# Substitutions in a minibinder against NrdR

The binder covered a mostly helical surface of the transcriptional repressor NrdR from *Desulfotalea psychrophila*, a hydrophobic patch bordered by charged side chains.

Target sequence: MKCPYCGHLDNKVIDSRINKDATITRRRRSCLACDQRFTTYERLEVMFPMLVKKDGRREAWDRHKLVVGIEKACEKRAVSRDKIDEFVDDIEHMLQDYGAKEISSSIVGEWVMERLPALDEVAYVRFASVYRQFKDVDEFMSELKNLLDARGGGDD

Starting binder, 67 residues: GYKVEIVIEEYPKEVDGELRRAARVHVEVSKGDREISLEFELPDNFTRENLERLAELFVEIMKRALQ

Predicted starting complex, target first:
């Protein structure tokens, strides 16, 4: 980290603090050349692509919108809010790793559909009925047969 | 065991200015005090036979979920 006073690159950390949810580390640093002290913050760079909707509209990623959709799909199911948050965290991680400024909402929907059976199979079926807008009932049945044939093999 | 209710309704529906078929599949499975229901509308691309098979798949999934 370049010293803001003299430009020297070497420094030492003299104090570190982490916020309550462990997402930001604040460090107090001392320059090894000029002894001036400065503060740096460390956080993950969170850059979500814009969603491109079916009609071509663009909108910012909205975590809450996905959480509400999953909660609705999990209605009357024994799925904790913590498990839903973990699920959405995984989707957000994939968004951060996507590497483009924009992503089709259909791609994100596919990611959700691929992972939803591991959260709850009934929620998967509820979500699929809305998301897929099936052109072919046989394709829907094929996916459900695959779901039934899989014993949740991903959790071994 | 399980108590299972399946209701399949077929009806006309206007899509993009044209009259087409639609079907509503309602499946309810209960075991004791626990109950799951699923209801879906399906577009014009079905037979009665494949609607019944779809309902049976829903029942299997819901029974597994109630285990």
């Amino acid at each position: 980290m370049k010293c803001p006073y003299c430009g020297h690159l070497d420094n030492k950390v003299i104090d570190s603090r982490i916020n309550k949810d462990a997402t930001i580390t604040r460090r107090r640093r001392s320059c090894l050349a000029c002894d001036q002290r400065f503060t740096t913050y460390e956080r993950l760079e969170v850059m979500f692509p814009m969603l491109v909707k079916k009609d071509g509209r663009r909108e910012a990623w909205d975590r809450h919108k996905l959480v509400v959709g999953i909660e609705k799909a999990c209605e009357k199911r024994a799925v904790s809010r913590d498990k839903i948050d973990e699920f959405v965290d995984d989707i957000e991680h994939m968004l951060q790793d996507y590497g483009a400024k924009e992503i089709s909402s259909s791609i994100v929907g596919e990611w959700v559909m691929e992972r939803l059976p591991a959260l709850d199979e009934v929620a998967y079926v509820r979500f699929a009925s809305v998301y897929r807008q099936f052109k072919d009932v046989d394709e829907f049945m094929s996916e459900l047969k695959n779901l039934l044939d899989a014993r949740g093999g991903g959790d071994d | 065991g399980y108590k299972v209710e399946i209701v399949i309704e077929e009806y006309p529906k206007e899509v993009d200015g044209e009259l087409r078929r639609a079907a509503r599949v309602h499946v309810e499975v209960s075991k004791g005090d626990r109950e799951i229901s699923l209801e879906f509308e399906l577009p014009d691309n079905f037979t009665r036979e494949n609607l019944e098979r779809l309902a049976e798949l829903f029942v299997e999934i819901m029974k597994r979920a109630l285990q």

The binder's third strand lay against target V122, V125, R126 and S129, while its helix ran from target V137 past F140, M141 and L144 to L148. All structures and outcomes here are computed predictions, plausible but untested by experiment.

Each design was made from the reference, meaning the best binder so far, initially the starting sequence. Substituted residues are always the binder's, and the partners they touch are the target's.

## L54G and R64K

In the binder's helix, L54 sat against V137, F140 and M141. R64 made a salt bridge with E121, leaned on L148 and hydrogen-bonded to the backbone of L147 and L148. The pair was predicted to weaken binding greatly, and no reliable complex emerged. Glycine probably left a cavity, and lysine cannot reproduce arginine's spread of hydrogen bonds.

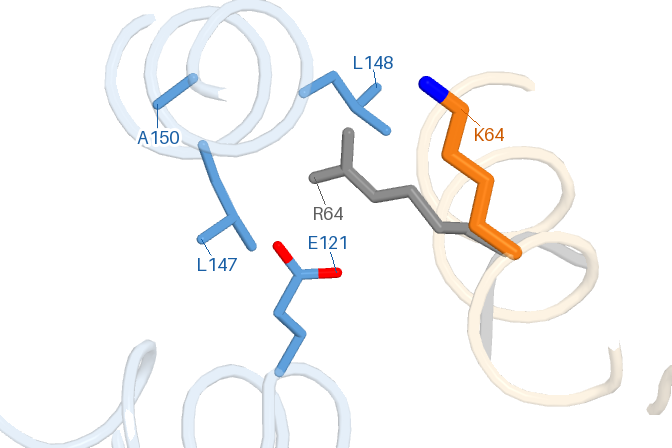
R64K, overlaid on the earlier pose near E121, L147 and L148, with the old side chain gray, the new one orange and target residues blue. In every panel, a dashed line is a polar contact in that particular model; only those that persist from model to model count as bonds in the text.

## P43I, N45V, L54V and R64H

Two loop substitutions accompanied changes at L54 and R64. P43 had grazed F134, and N45 had hydrogen-bonded to the K135 backbone. The result was a large predicted loss. With no dependable binding geometry, the four effects could not be separated.

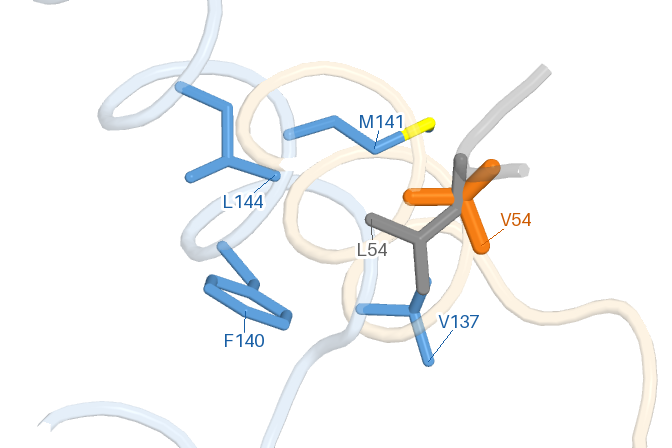
L54V, overlaid on the earlier pose near target V137, F140 and M141.

## I36E and R64E

Glutamate replaced both I36, which rested on V122 from the strand, and R64, the partner of E121. This design was expected to be a far weaker binder and could not be placed reliably. Repulsion between the new E64 and target E121 may have contributed.

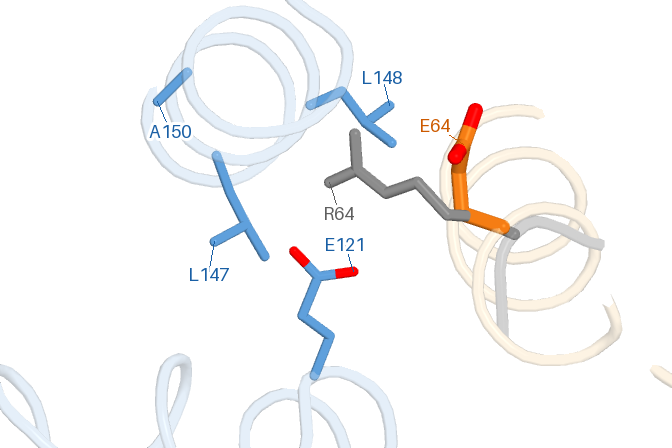
R64E beside target E121, L147 and L148.

## F40W and N45K

On the strand, F40 lay against V125, R126 and S129, while N45 held the K135 backbone. The substitutions were predicted to be damaging. W40 kept S129 but traded V125 and R126 for F140, and K45 only brushed the target. Either the shifted ring or the missing hydrogen bond could have been responsible.

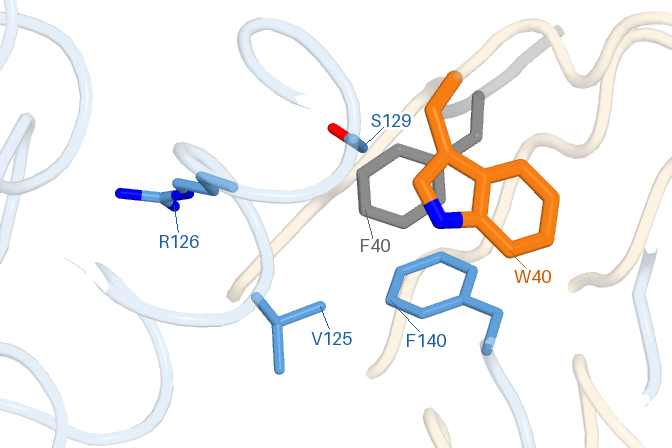
F40W among target V125, R126, S129 and F140.

## R53Q and F58A

In the helix, R53 just reached M141, whereas F58 contacted V125, F140 and L144. This pair was predicted to be tolerated, with no clear change, and the reference stayed. Q53 still skimmed M141, and A58 retained only a faint contact with L144, suggesting that the large ring was dispensable here.

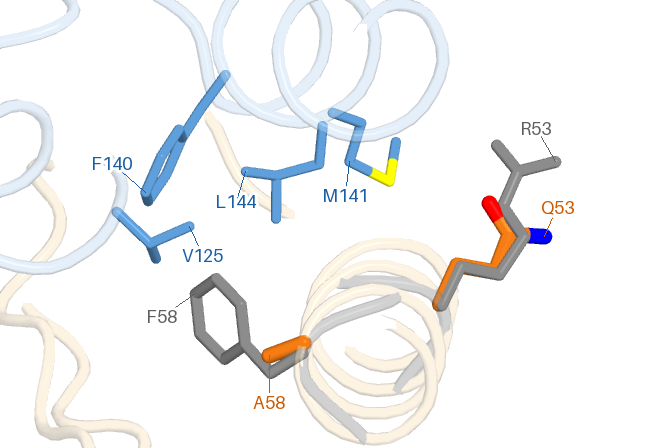
F58A and R53Q with target V125, F140, M141 and L144.

## S37D and L54Y

S37, on the strand, lightly touched R126, and L54 nestled among V137, F140 and M141. Binding was predicted to weaken sharply. No convincing complex formed, perhaps because tyrosine was too bulky and polar for the leucine's site, although S37D was not tested alone.

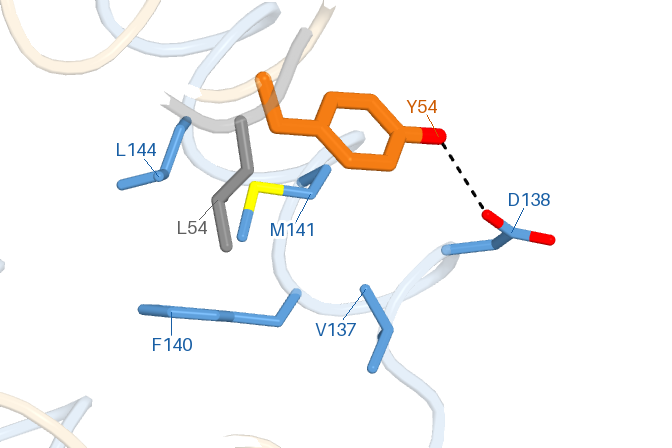
L54Y among target V137, F140, M141 and L144.

## L54A, L57F, E60K and A65L

Along with L54, this design altered helix residues L57, which lay on M141, L144 and K145; E60, which met L148; and A65, which grazed R77 and V122. Together they were predicted to be severely damaging. The binder's placement became uncertain, possibly because so much of its helical face was reshaped.

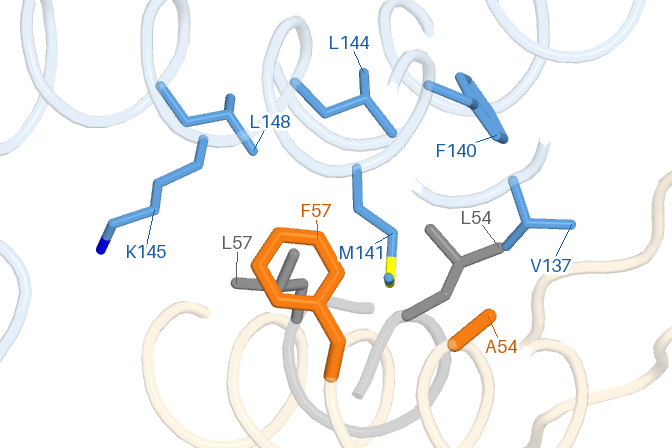
L57F and L54A facing target V137, F140, M141, L144 and K145.

## L54V and R64H

These substitutions, at the leucine beside V137 and the arginine paired with E121, returned without the loop changes. A predicted loss followed. V54 kept F140 and M141 but lost V137, and H64 exchanged the arginine's network for contact with R151. N45 gained a hydrogen bond to the V137 backbone, apparently too little compensation. The milder outcome implied that P43I, N45V or both had added harm earlier.

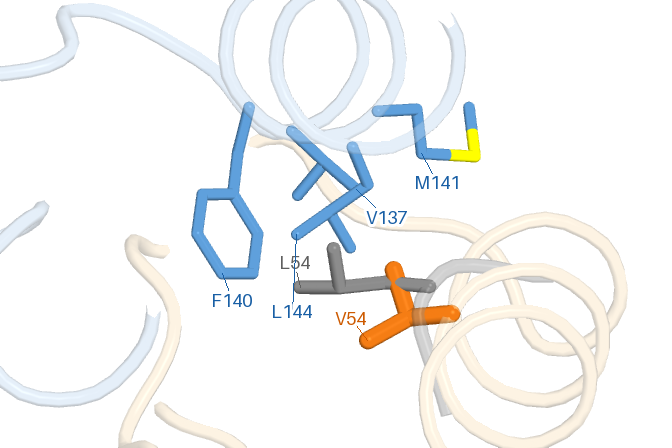
L54V with target V137, F140 and M141.

## F40W, P43L, R53M and I61R

I61 sat among V125, L144, L147 and L148, and F40 against V125, R126 and S129; P43 and R53 made only glancing contacts. The design was expected to bind far more weakly, and its position was unresolved. Putting a charge into the hydrophobic surroundings of I61 was a plausible cause.

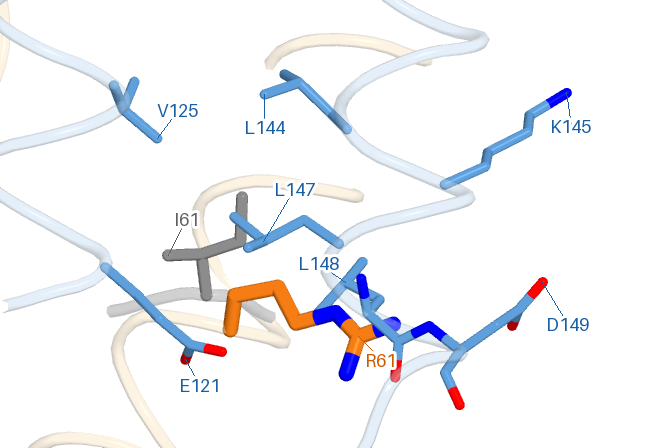
I61R, overlaid on the earlier pose near target V125, L144, L147 and L148.

## D16N, P43T, N45G and F58L

Loop residue D16 had no lasting target contact, P43 and N45 met F134 and K135 respectively, and F58 touched V125, F140 and L144. The predicted loss was large, with no trustworthy complex to explain it. Since F58A had been tolerated, the loop changes were reasonable suspects.

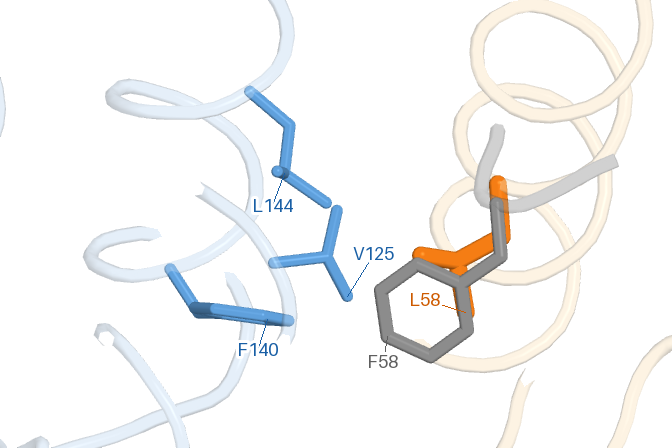
F58L near target V125, F140 and L144.

## F40Y and N50Q

F40 lay on V125, R126 and S129, and helix residue N50 on V137 and M141. These substitutions were predicted to strengthen binding, and both entered the reference. Y40 contacted S129, F134 and F140 and hydrogen-bonded to the F134 backbone, while Q50 kept V137 and hydrogen-bonded to D138. The added hydroxyl and longer amide probably reached polar partners that outweighed the loss of N45's bond to K135.

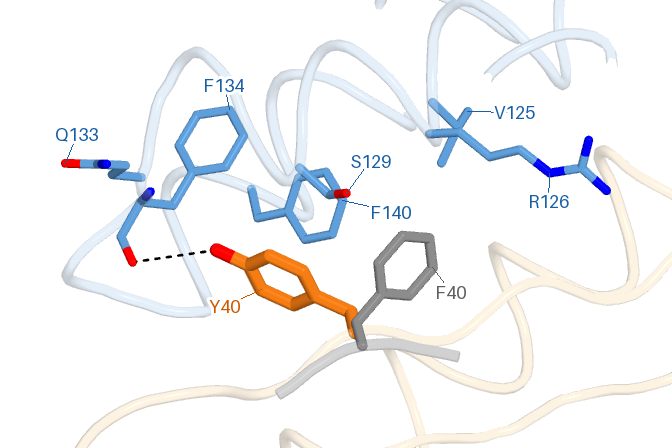
F40Y with target S129, F134 and F140.

## L54V, E60F, R64I and A65W

In the new reference, L54 touched F140 and M141, E60 touched L148, and A65 skimmed R77 and V122. R64 retained its network, close to the like charge of target R151. The combination was predicted to be highly damaging and gave no settled arrangement. Isoleucine could not supply arginine's polar bonds, and the aromatic rings may have caused crowding.

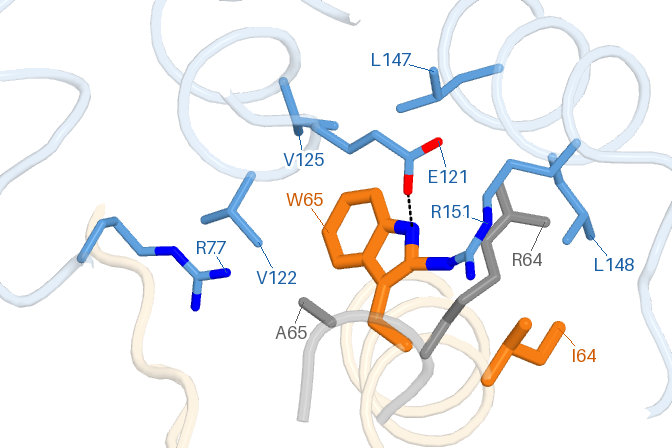
R64I and A65W near target R77, E121, V122 and L148.

## P43R, E60L, R64E and A65T

P43 brushed F134 and K135, E60 met L148, R64 bridged to E121, and A65 barely reached R77 and V122. A weaker binder was expected. R43 lost steady contact, L60 kept L148, T65 met V122, and E64 formed a salt bridge with R151. I61 gained a backbone hydrogen bond to R151 but left L147. The new pairing seemed a poor replacement for the arginine's network.

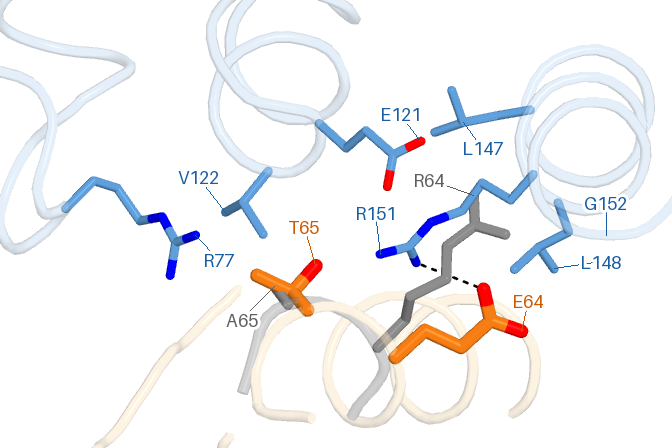
R64E and A65T with target E121, V122 and R151.

## F58L and R64F

F58 rested on V125, F140 and L144, while R64 held E121 and the backbone at the end of the target helix. Replacing both brought a large predicted loss. L58 reached only L144, and F64 lay on L148 and R151 without polar bonds. On the strand, L38 lost V125 and L42 lost V137, suggesting that the disturbance spread across the interface.

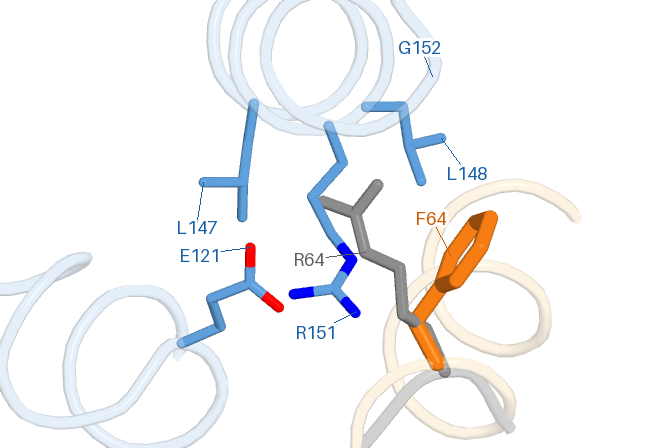
R64F beside target E121, L148 and R151.

## E18R and L42V

E18, on the second strand, made no persistent target contact, and L42, on the third, touched V137. The pair was predicted to be advantageous and was carried forward. R18 still lacked a steady partner, V42 kept V137, and binder R53 now lay near the similarly charged target K145. These contacts did not explain the gain.

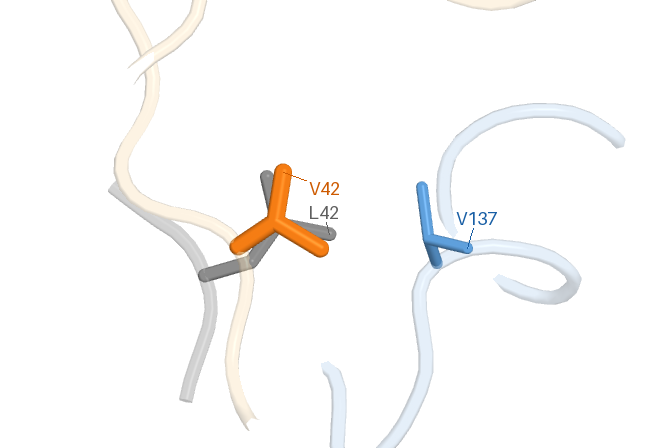
L42V against target V137.

## E35Q and I36E

On the third strand, E35 grazed K76 and I36 rested on V122. The substitutions were predicted to weaken binding. Q35 had no stable contact, and E36 left V122 for a salt bridge with R77. That ion pair may not have repaid the lost packing and the cost of desolvating a carboxylate.

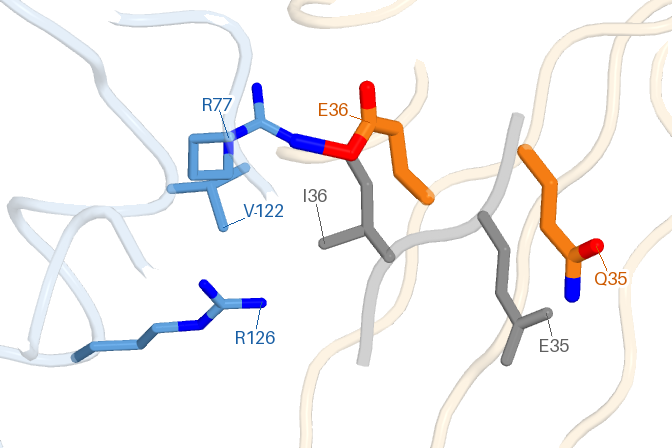
I36E and E35Q near target R77, V122 and R126.

## I36T, N45G, E60Q and M62L

I36 contacted V122 and E60 contacted L148, while neither N45 nor helix residue M62 had a steady partner in this reference. The design gave a predicted gain and became the reference. T36 hydrogen-bonded to R77, L62 took up V122, Q60 kept L148 and G45 remained free; F58 lost V125. Possibly a polar residue suited position 36 once leucine covered V122, although no substitution was isolated.

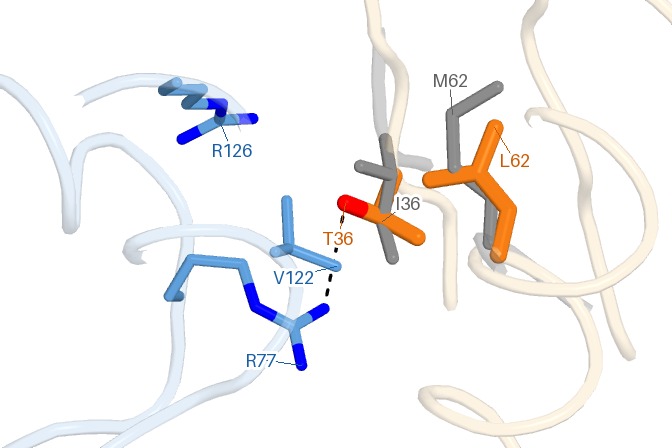
I36T and M62L with target R77, V122 and R126.

## L38I and L57F

L38 spanned V122, V125 and R126 from the strand, and L57 lay on M141, L144 and K145. This design was expected to be a weaker binder. I38 retained only V125, whereas F57 added L148, and R53 was no longer close to K145. The branched isoleucine may have cost more packing than the ring supplied.

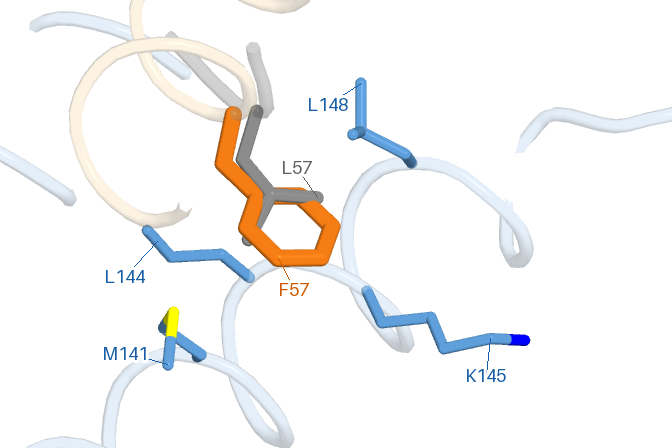
L57F against target M141, L144, K145 and L148.

## What this surface wants from a binder

The best design carried E18R, I36T, F40Y, L42V, N45G, N50Q, E60Q and M62L, and was expected to be a far stronger binder than the start.

Its sequence: GYKVEIVIEEYPKEVDGRLRRAARVHVEVSKGDRETSLEYEVPDGFTREQLERLAELFVQILKRALQ

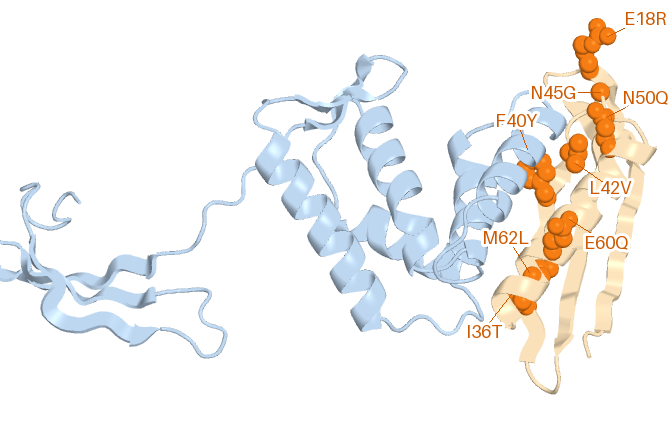
The whole final complex, with the target pale blue, the binder pale orange and side chains that differ from the start as orange spheres.

The predictions favored an aliphatic core of L38, L54, L57 and I61 over the target's hydrophobic patch, with R64 tying down E121 and the backbone of L147 and L148. Every design that changed one of these fared worse, though always with other substitutions present. The evidence was broadest for L54 and R64, whereas F58 could shrink to alanine in one design.

Around that core, the predictions favored neutral polar side chains, with T36 facing R77 and Q50 facing D138, and modest hydrophobic ones, with V42 on V137 and L62 on V122. Tyrosine was favored at position 40 against S129 and F140, although its hydrogen bond to F134 did not persist in the final complex.

They argued against shrinking or enlarging L54, charging position 61, placing glutamate at 36 or tryptophan at 40, and, more tentatively, replacing loop residue P43. New salt bridges at the rim brought no predicted benefit in designs that gave up existing packing or the R64 network.